# Designing a minibinder for a Roadblock/LAMTOR2 protein

Our target is a Roadblock/LAMTOR2 domain-containing protein from an unclassified Rhizobacter.

Target sequence: MKSEPVARRLNDLMDQPGITGCALVDTDTGLIWLSSGQVPDDRIWEAAVSYWRLHRRQHAEFAGLGPLGAAVMYHERGVLAVLPCCSDPDILMVSLGEHRGVDWLAWQKRVREFGRFVQLHGRS

Starting binder: MEDEDTETIVVIVVVTLREGGRRRLVEVTVPFPIPRDADDEAWAEVWRGADDVGYRILDAAEEANR

Co-folded model of the target and the binder:
Amino acid sequence: MKSEPVARRLNDLMDQPGITGCALVDTDTGLIWLSSGQVPDDRIWEAAVSYWRLHRRQHAEFAGLGPLGAAVMYHERGVLAVLPCCSDPDILMVSLGEHRGVDWLAWQKRVREFGRFVQLHGRS
Amino acid sequence: MEDEDTETIVVIVVVTLREGGRRRLVEVTVPFPIPRDADDEAWAEVWRGADDVGYRILDAAEEANR
């Protein structure tokens, strides 16, 4: 998969009102594959991703709780949302948005659609 | 019709607060019932619920610090 088409489409997602930055993160390693817009505070960014990974592992061990659908951090300066993007490869979308300024449902749908694009173009 | 076709999705809501120059985290793990064939309306309720939890905690903390 060439990264240019993925990066271009990632930049296009930034047209969403209220979204100020986003990144694709490898769920297993925490590595940032690509990002667009503003980068979140390093500590909050890394904490949210690490917390997602730890909580997902514990949640799977307690199978009766259901799958983890999102992790959302409400920060004094904005909202940081961690969403599943695609499952093979296992990729998270980490997004920074303005308080009360993002239609998170619409964003989630765009992230899922983008995840299908990544899957199709990531299978070299 | 019964709710046999509902599942549970978990949303982790984390609120970061600043109290006296220190950062504190409040974490709430919220299970939401969701239909197995959930569409926009069901997901909208999940997001509304997550926002309610997050902003209620954030607003309460701001009020306590005034």
């Amino acid at each position: 998969m060439k990264s240019e088409p993925v990066a271009r489409r990632l930049n296009d997602l930034m047209d969403q009102p209220g979204i100020t930055g986003c990144a694709l993160v490898d769920t297993d390693t925490g590595l940032i594959w690509l990002s667009s817009g503003q980068v979140p505070d390093d500590r909050i960014w890394e904490a949210a991703v690490s917390y997602w990974r730890l909580h997902r592992r514990q949640h799977a061990e307690f199978a009766g709780l259901g799958p983890l659908g999102a992790a959302v951090m409400y920060h004094e300066r904005g909202v940081l949302a961690v969403l599943p993007c695609c499952s093979d490869p296992d990729i998270l979308m980490v997004s920074l948005g303005e308080h009360r300024g993002v239609d998170w449902l619409a964003w989630q749908k765009r992230v899922r659609e983008f995840g299908r694009f990544v899957q199709l173009h990531g299978r070299s | 019709m019964e709710d046999e076709d509902t599942e549970t999705i978990v949303v982790i809501v984390v609120v970061t607060l600043r109290e006296g120059g220190r950062r504190r985290l409040v974490e709430v793990t919220v299970p939401f019932p969701i239909p197995r064939d959930a569409d926009d309306e069901a997901w909208a309720e999940v997001w509304r619920g997550a926002d309610d939890v997050g902003y209620r905690i954030l607003d309460a903390a701001e009020e306590a610090n005034r």

All the structures and binding outcomes here are computed, and none is measured.

## Step 1. Position 48

We begin in the binder's helix, with R to D at position 48, and the prediction stays level. Neither side chain holds a contact with the target, which probably explains why reversing the charge matters so little. The starting design remains our parent, the best design so far.

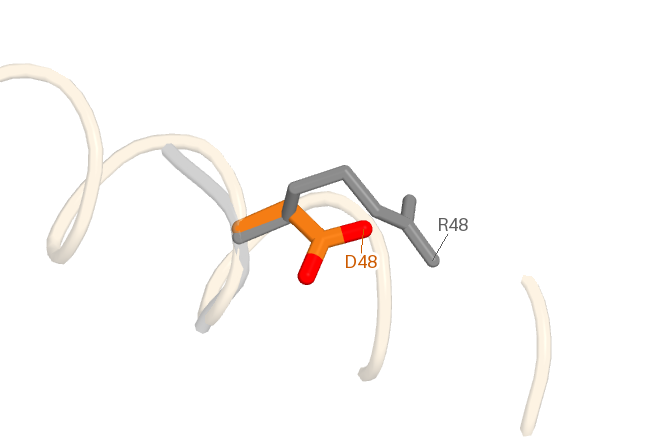
R to D at position 48, with the old side chain gray and the new one orange; target residues, blue in close-ups, are too distant to appear. Each close-up shows one of several predicted models, with close polar atoms joined by dashes; the text counts only contacts that most of the models share.

## Step 2. Position 44

A turn earlier in the helix, A to L at position 44 is expected neither to help nor to hurt. Alanine only grazes the target's L105, while leucine rests against it. The added hydrophobic contact brings no evident benefit, so we keep the parent.

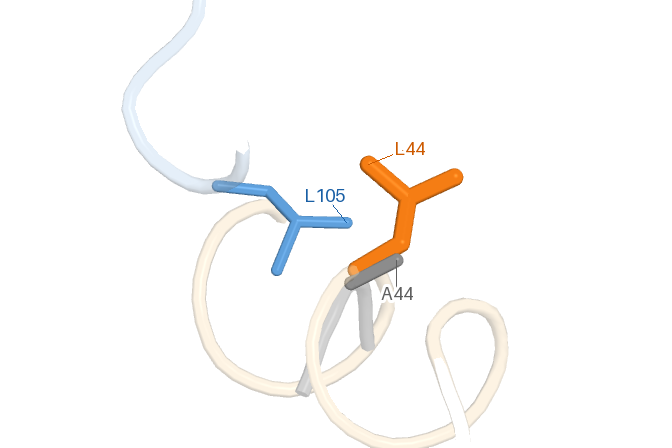
A to L at position 44, beside the target's L105.

## Step 3. Positions 18 and 54

Now we pair R to P at position 18, in the first strand, with G to L at position 54, in the helix. This comes out far behind in the prediction.

Proline gives up a salt bridge to the target's E76, and it generally suits strands poorly. Leucine presses on the target's Y74, while the binder's A50 and D51 lose their hydrogen bonds to that tyrosine, perhaps through crowding. Either substitution could be responsible, and we keep neither.

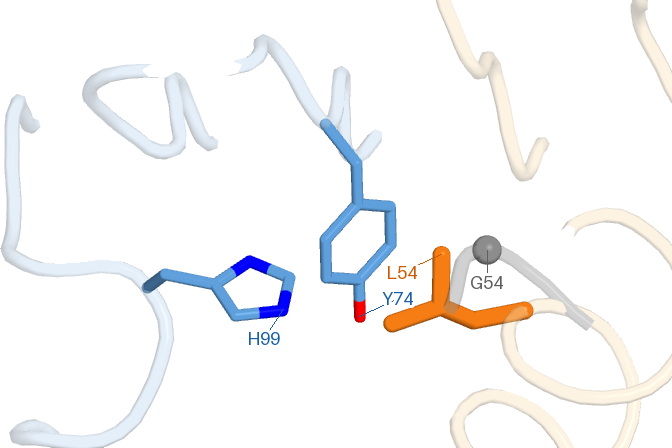
G to L at position 54, with the target's Y74 and H99.

## Step 4. Position 14

V to H at position 14, in the first strand, comes out ahead in the prediction. Valine lies against the target's M73. Histidine, both aromatic and polar, instead touches and hydrogen-bonds to the target's Y51 and H75, keeping the backbone bond to Y74.

The whole binder also shifts, and its E7 gains a salt bridge to the target's R112, so the benefit may owe something to the new placement. This becomes the parent.

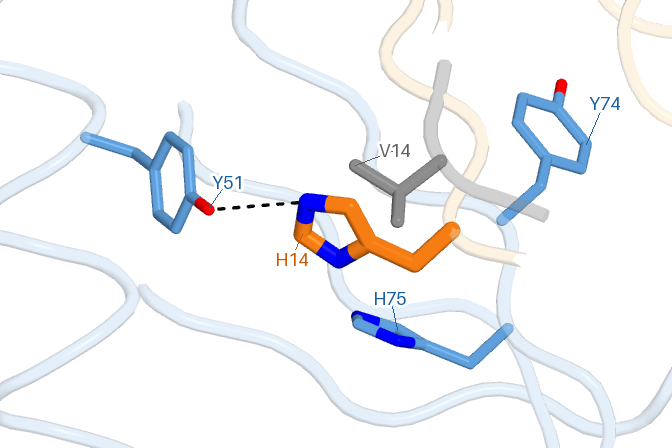
V to H at position 14, with the old binder laid onto the new pose beside the target's Y51, Y74 and H75.

## Step 5. Positions 12, 16, 29 and 51

Next come I to L at position 12, T to E at position 16, T to M at position 29 and D to L at position 51. The predicted result is a draw.

In the first strand, L12 loses its backbone bond to the target's Y74, and E16 lets go of E76. In exchange, the second strand's M29 reaches the target's H55, and the helix's L51 meets W104, bonding to Y74 through its backbone. Gains and losses may cancel, and the parent stays.

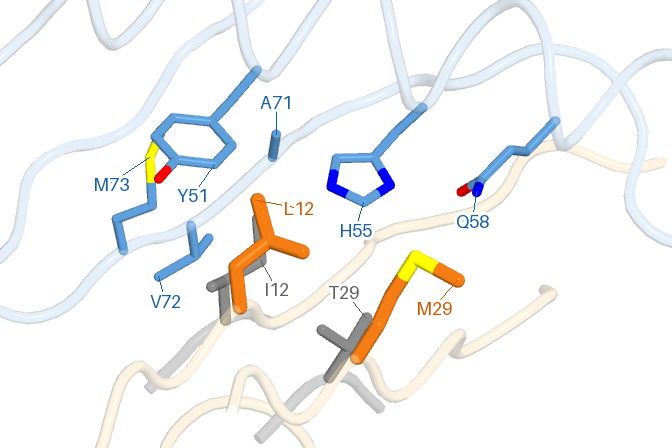
I to L at position 12 and T to M at position 29, near the target's Y51, H55, V72 and M73.

## Step 6. Positions 7 and 10

Take E to L at position 7 and V to L at position 10, both in the first strand. Together they are expected to help.

L7 gives up the salt bridge to the target's R112 but covers G69 as well as P67. L10 keeps valine's contacts and also reaches the target's A71. Between them, the binder's T8 gains a hydrogen bond to the backbone of the target's G66. A closer fit along this loop plausibly outweighs the losses, which include the bond from H14 to the target's Y51. We carry both substitutions forward.

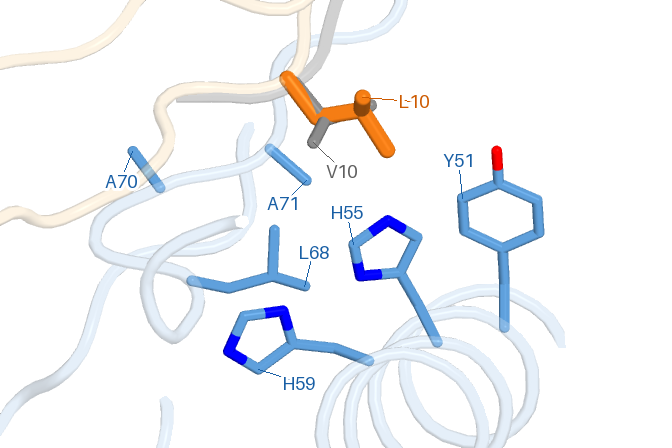
V to L at position 10, among the target's H55, L68, A70 and A71.

## Step 7. Positions 10 and 50

With L to K at position 10 and A to R at position 50, the design falls far behind in the prediction. The binder cannot be placed reliably, so we have no new contacts to read.

In the parent, L10 nestles against the target's H55, L68 and A71, where burying a charge would probably be costly. Arginine may also be awkward where the helix passes the target's Y74. We drop both.

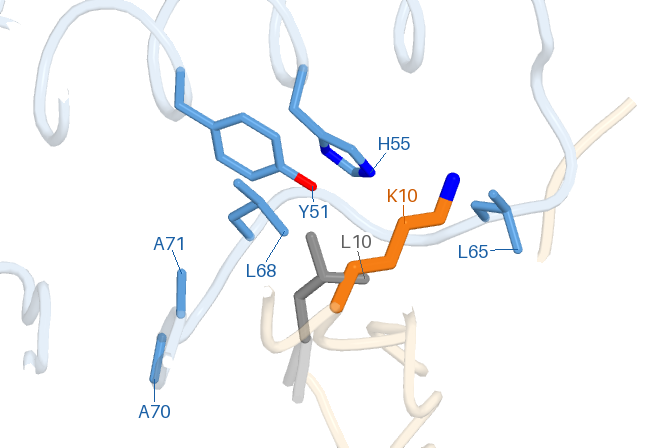
L to K at position 10, with the variant laid onto the parent's pose near the target's H55, L68 and A71.

## Step 8. Positions 10, 12, 51 and 58

Here we combine L to F at position 10, I to V at position 12, D to E at position 51 and L to F at position 58. The set is expected to hurt badly.

F10 adds contact with the target's Y51, F58 adds H99, and V12 keeps isoleucine's partners. But the longer E51 loses aspartate's hydrogen bonds to the target's Y74, and the binder's D59 loses its salt bridge to R100. Extra packing seems not to replace these polar links, and the parent stands.

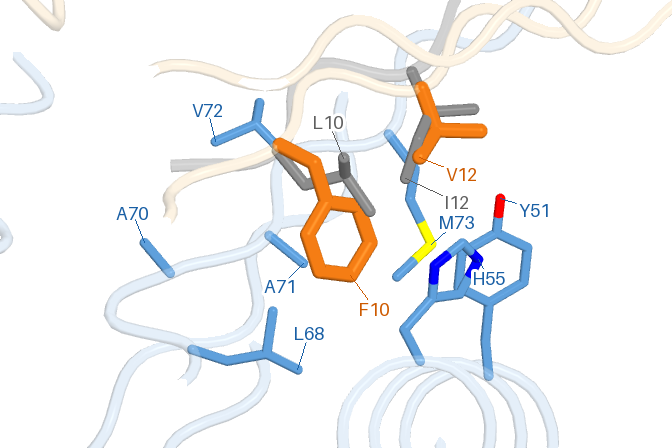
L to F at position 10 and I to V at position 12, facing the target's Y51, H55, L68 and M73.

## Step 9. Positions 7, 29, 58 and 59

We try L to I at position 7, T to V at position 29, L to I at position 58 and D to L at position 59. This variant comes out behind in the prediction.

I7 keeps leucine's contacts, and V29 remains peripheral. In the helix, I58 no longer reaches the target's H75 and E76, and uncharged L59 cannot pair with R100. Those helix losses are a plausible cause, though nothing isolates them. We return to the parent.

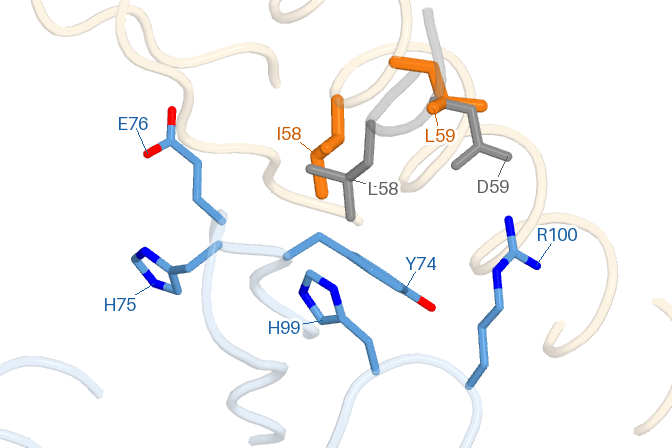
L to I at position 58 and D to L at position 59, with the target's Y74, H75, E76 and R100.

## Step 10. Positions 40 and 51

In the helix, D to E at position 40 and D to T at position 51 are together expected to hurt. E40 preserves the salt bridge to the target's K109, whereas T51 loses the hydrogen bonds to Y74. That makes position 51 the likelier cause. Neither substitution stays.

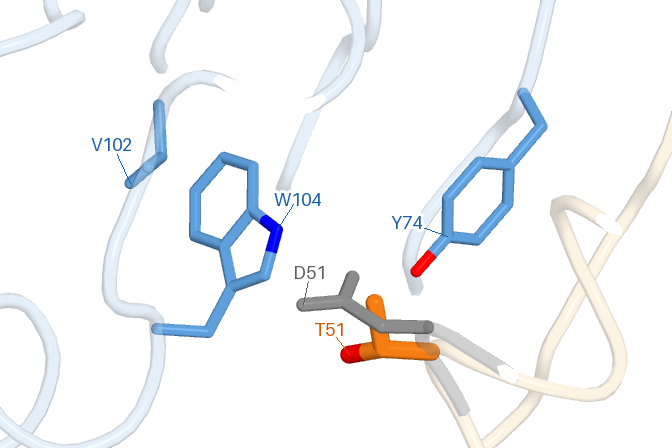
D to T at position 51, near the target's Y74, V102 and W104.

## Step 11. Position 30

V to A at position 30, in the second strand, leaves the prediction about where it is. Neither residue makes lasting contact with the target, and we keep the parent.

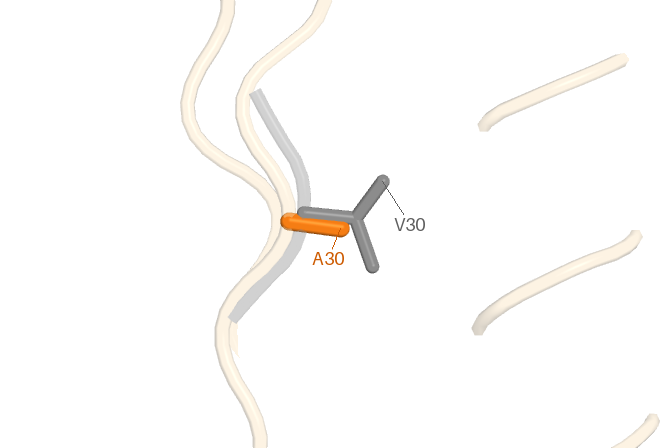
V to A at position 30, with no target residue near enough to draw.

## Step 12. Positions 7 and 9

What about L to M at position 7 with I to M at position 9? They come out even with the parent in the prediction. M7 loses the target's P67, while M9 trades G69 for V72. These flexible side chains seem to redistribute the packing without improving it, so we leave them out.

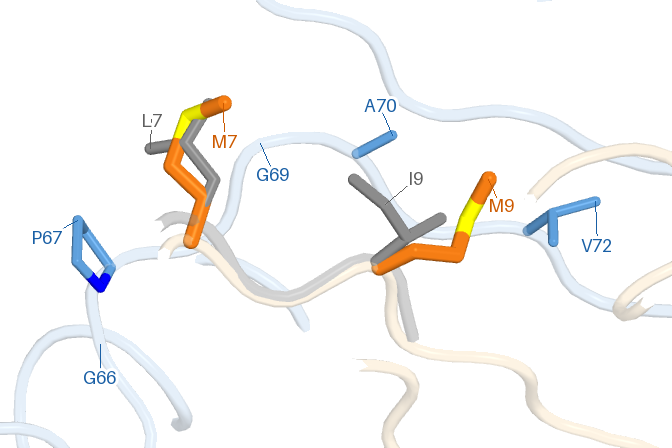
L to M at position 7 and I to M at position 9, along the target's P67, G69, A70 and V72.

## Step 13. Positions 12 and 54

I to V at position 12 and G to A at position 54 are expected to make little difference. Valine retains contact with the target's Y51 and M73, and alanine settles against Y74. Unlike in step 3, the binder's D51 stays bonded to that tyrosine, suggesting room for a methyl group. The parent is unchanged.

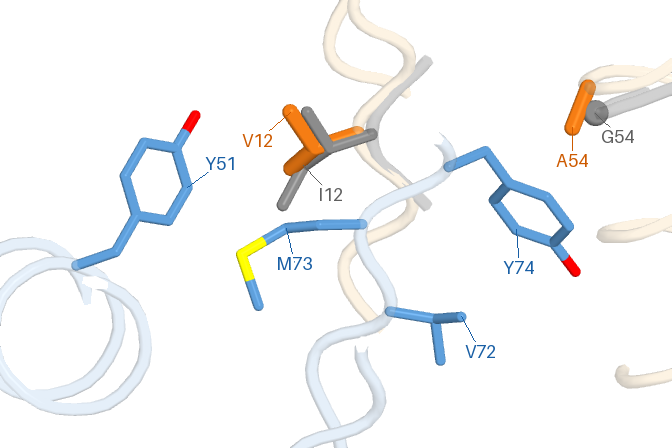
I to V at position 12 and G to A at position 54, with the target's Y51, V72, M73 and Y74.

## Step 14. Position 3

In the binder's opening loop, D to E at position 3 gives a predicted tie. Aspartate only brushes the target's G66, and glutamate, with the same charge, finds no steady partner. We stay with the parent.

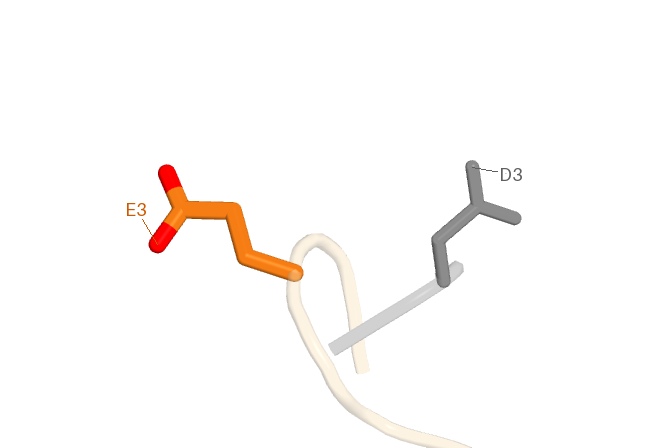
D to E at position 3, with the old binder laid onto the new pose and no target residue within drawing range.

## Step 15. Positions 7, 8, 11 and 50

Consider L to V at position 7, T to K at position 8, V to L at position 11 and A to R at position 50. The prediction puts this far behind, and we discard it.

The contacts do not explain why: V7 and L11 keep their partners, and K8 adds the target's F62 and L65. R50 only skims the target's Y74. Its presence in step 7 makes it suspect, but it is never tested alone.

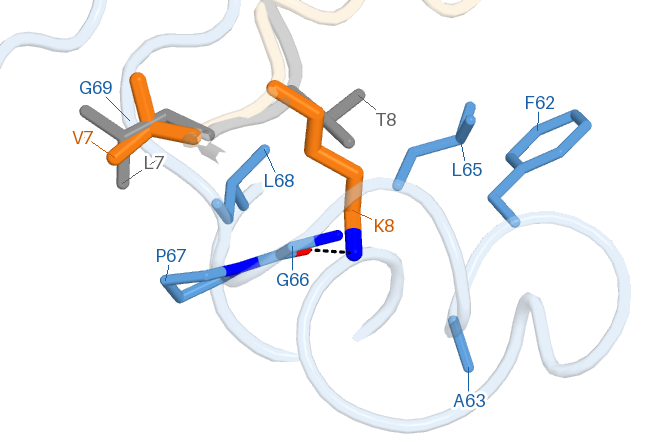
T to K at position 8 and L to V at position 7, beside the target's F62, L65, P67 and G69.

## Step 16. Positions 1, 9, 14 and 66

We make M to S at position 1, I to V at position 9, H to T at position 14 and R to Q at position 66. The combination comes out ahead in the prediction.

Neither end of the chain holds on to the target. V9 keeps the target's A70 but loses G69, and T14 keeps the backbone bond to Y74 but loses H75. Meanwhile, the binder's V11, W43 and A50 gain packing on the target's V72, G69 and Y74, respectively. Small, strand-favoring residues may seat the binder better, though no single substitution can take the credit. We keep all four.

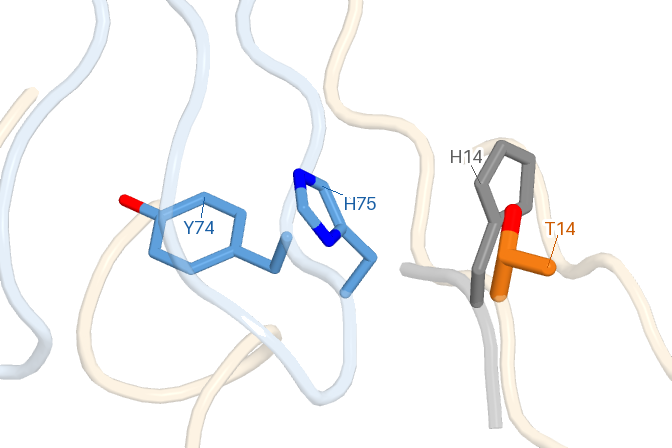
H to T at position 14, beside the target's Y74 and H75.

## What this target wants

Step 16 gives our best design, far ahead of the start in the prediction. It differs from the start by carrying S1, L7, V9, L10, T14 and Q66.

Final binder: SEDEDTLTVLVIVTVTLREGGRRRLVEVTVPFPIPRDADDEAWAEVWRGADDVGYRILDAAEEANQ

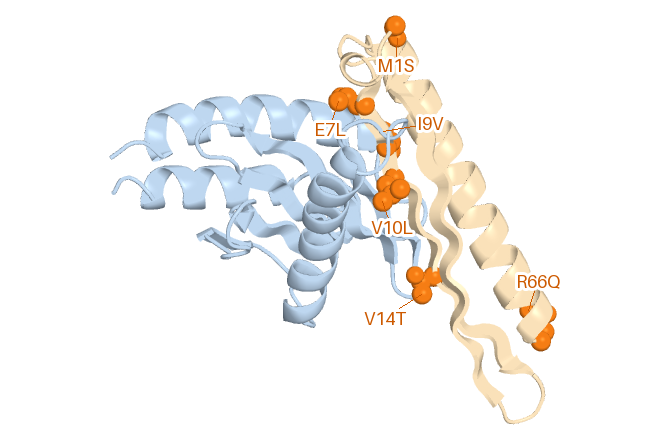
The final complex, with the target pale blue, the binder pale orange and the side chains that differ from the start as orange spheres.

The predictions favor a binder strand, positions 8 to 14, that pairs backbone to backbone with the target from P67 to Y74. Along it, they favor moderate hydrophobic side chains: leucines at 7 and 10, valine at 9, and isoleucine or valine at 12. Threonine serves at 8 and 14.

On the binder's helix, W43, W47 and Y55 supply aromatic packing, with W47 covering the target's V72, L83, W104 and L105, although no step tests these three. The predictions favor keeping D51 bonded to the target's Y74, L58 against H75, and acidic residues at 40 and 59 opposite K109 and R100.

What to avoid is less certain, because the evidence comes from combined substitutions. The predictions lean against lysine or phenylalanine at binder position 10, proline at 18, arginine at 50 and a bulky residue at 54, and against changes that break the helix's hydrogen bonding to the target's Y74.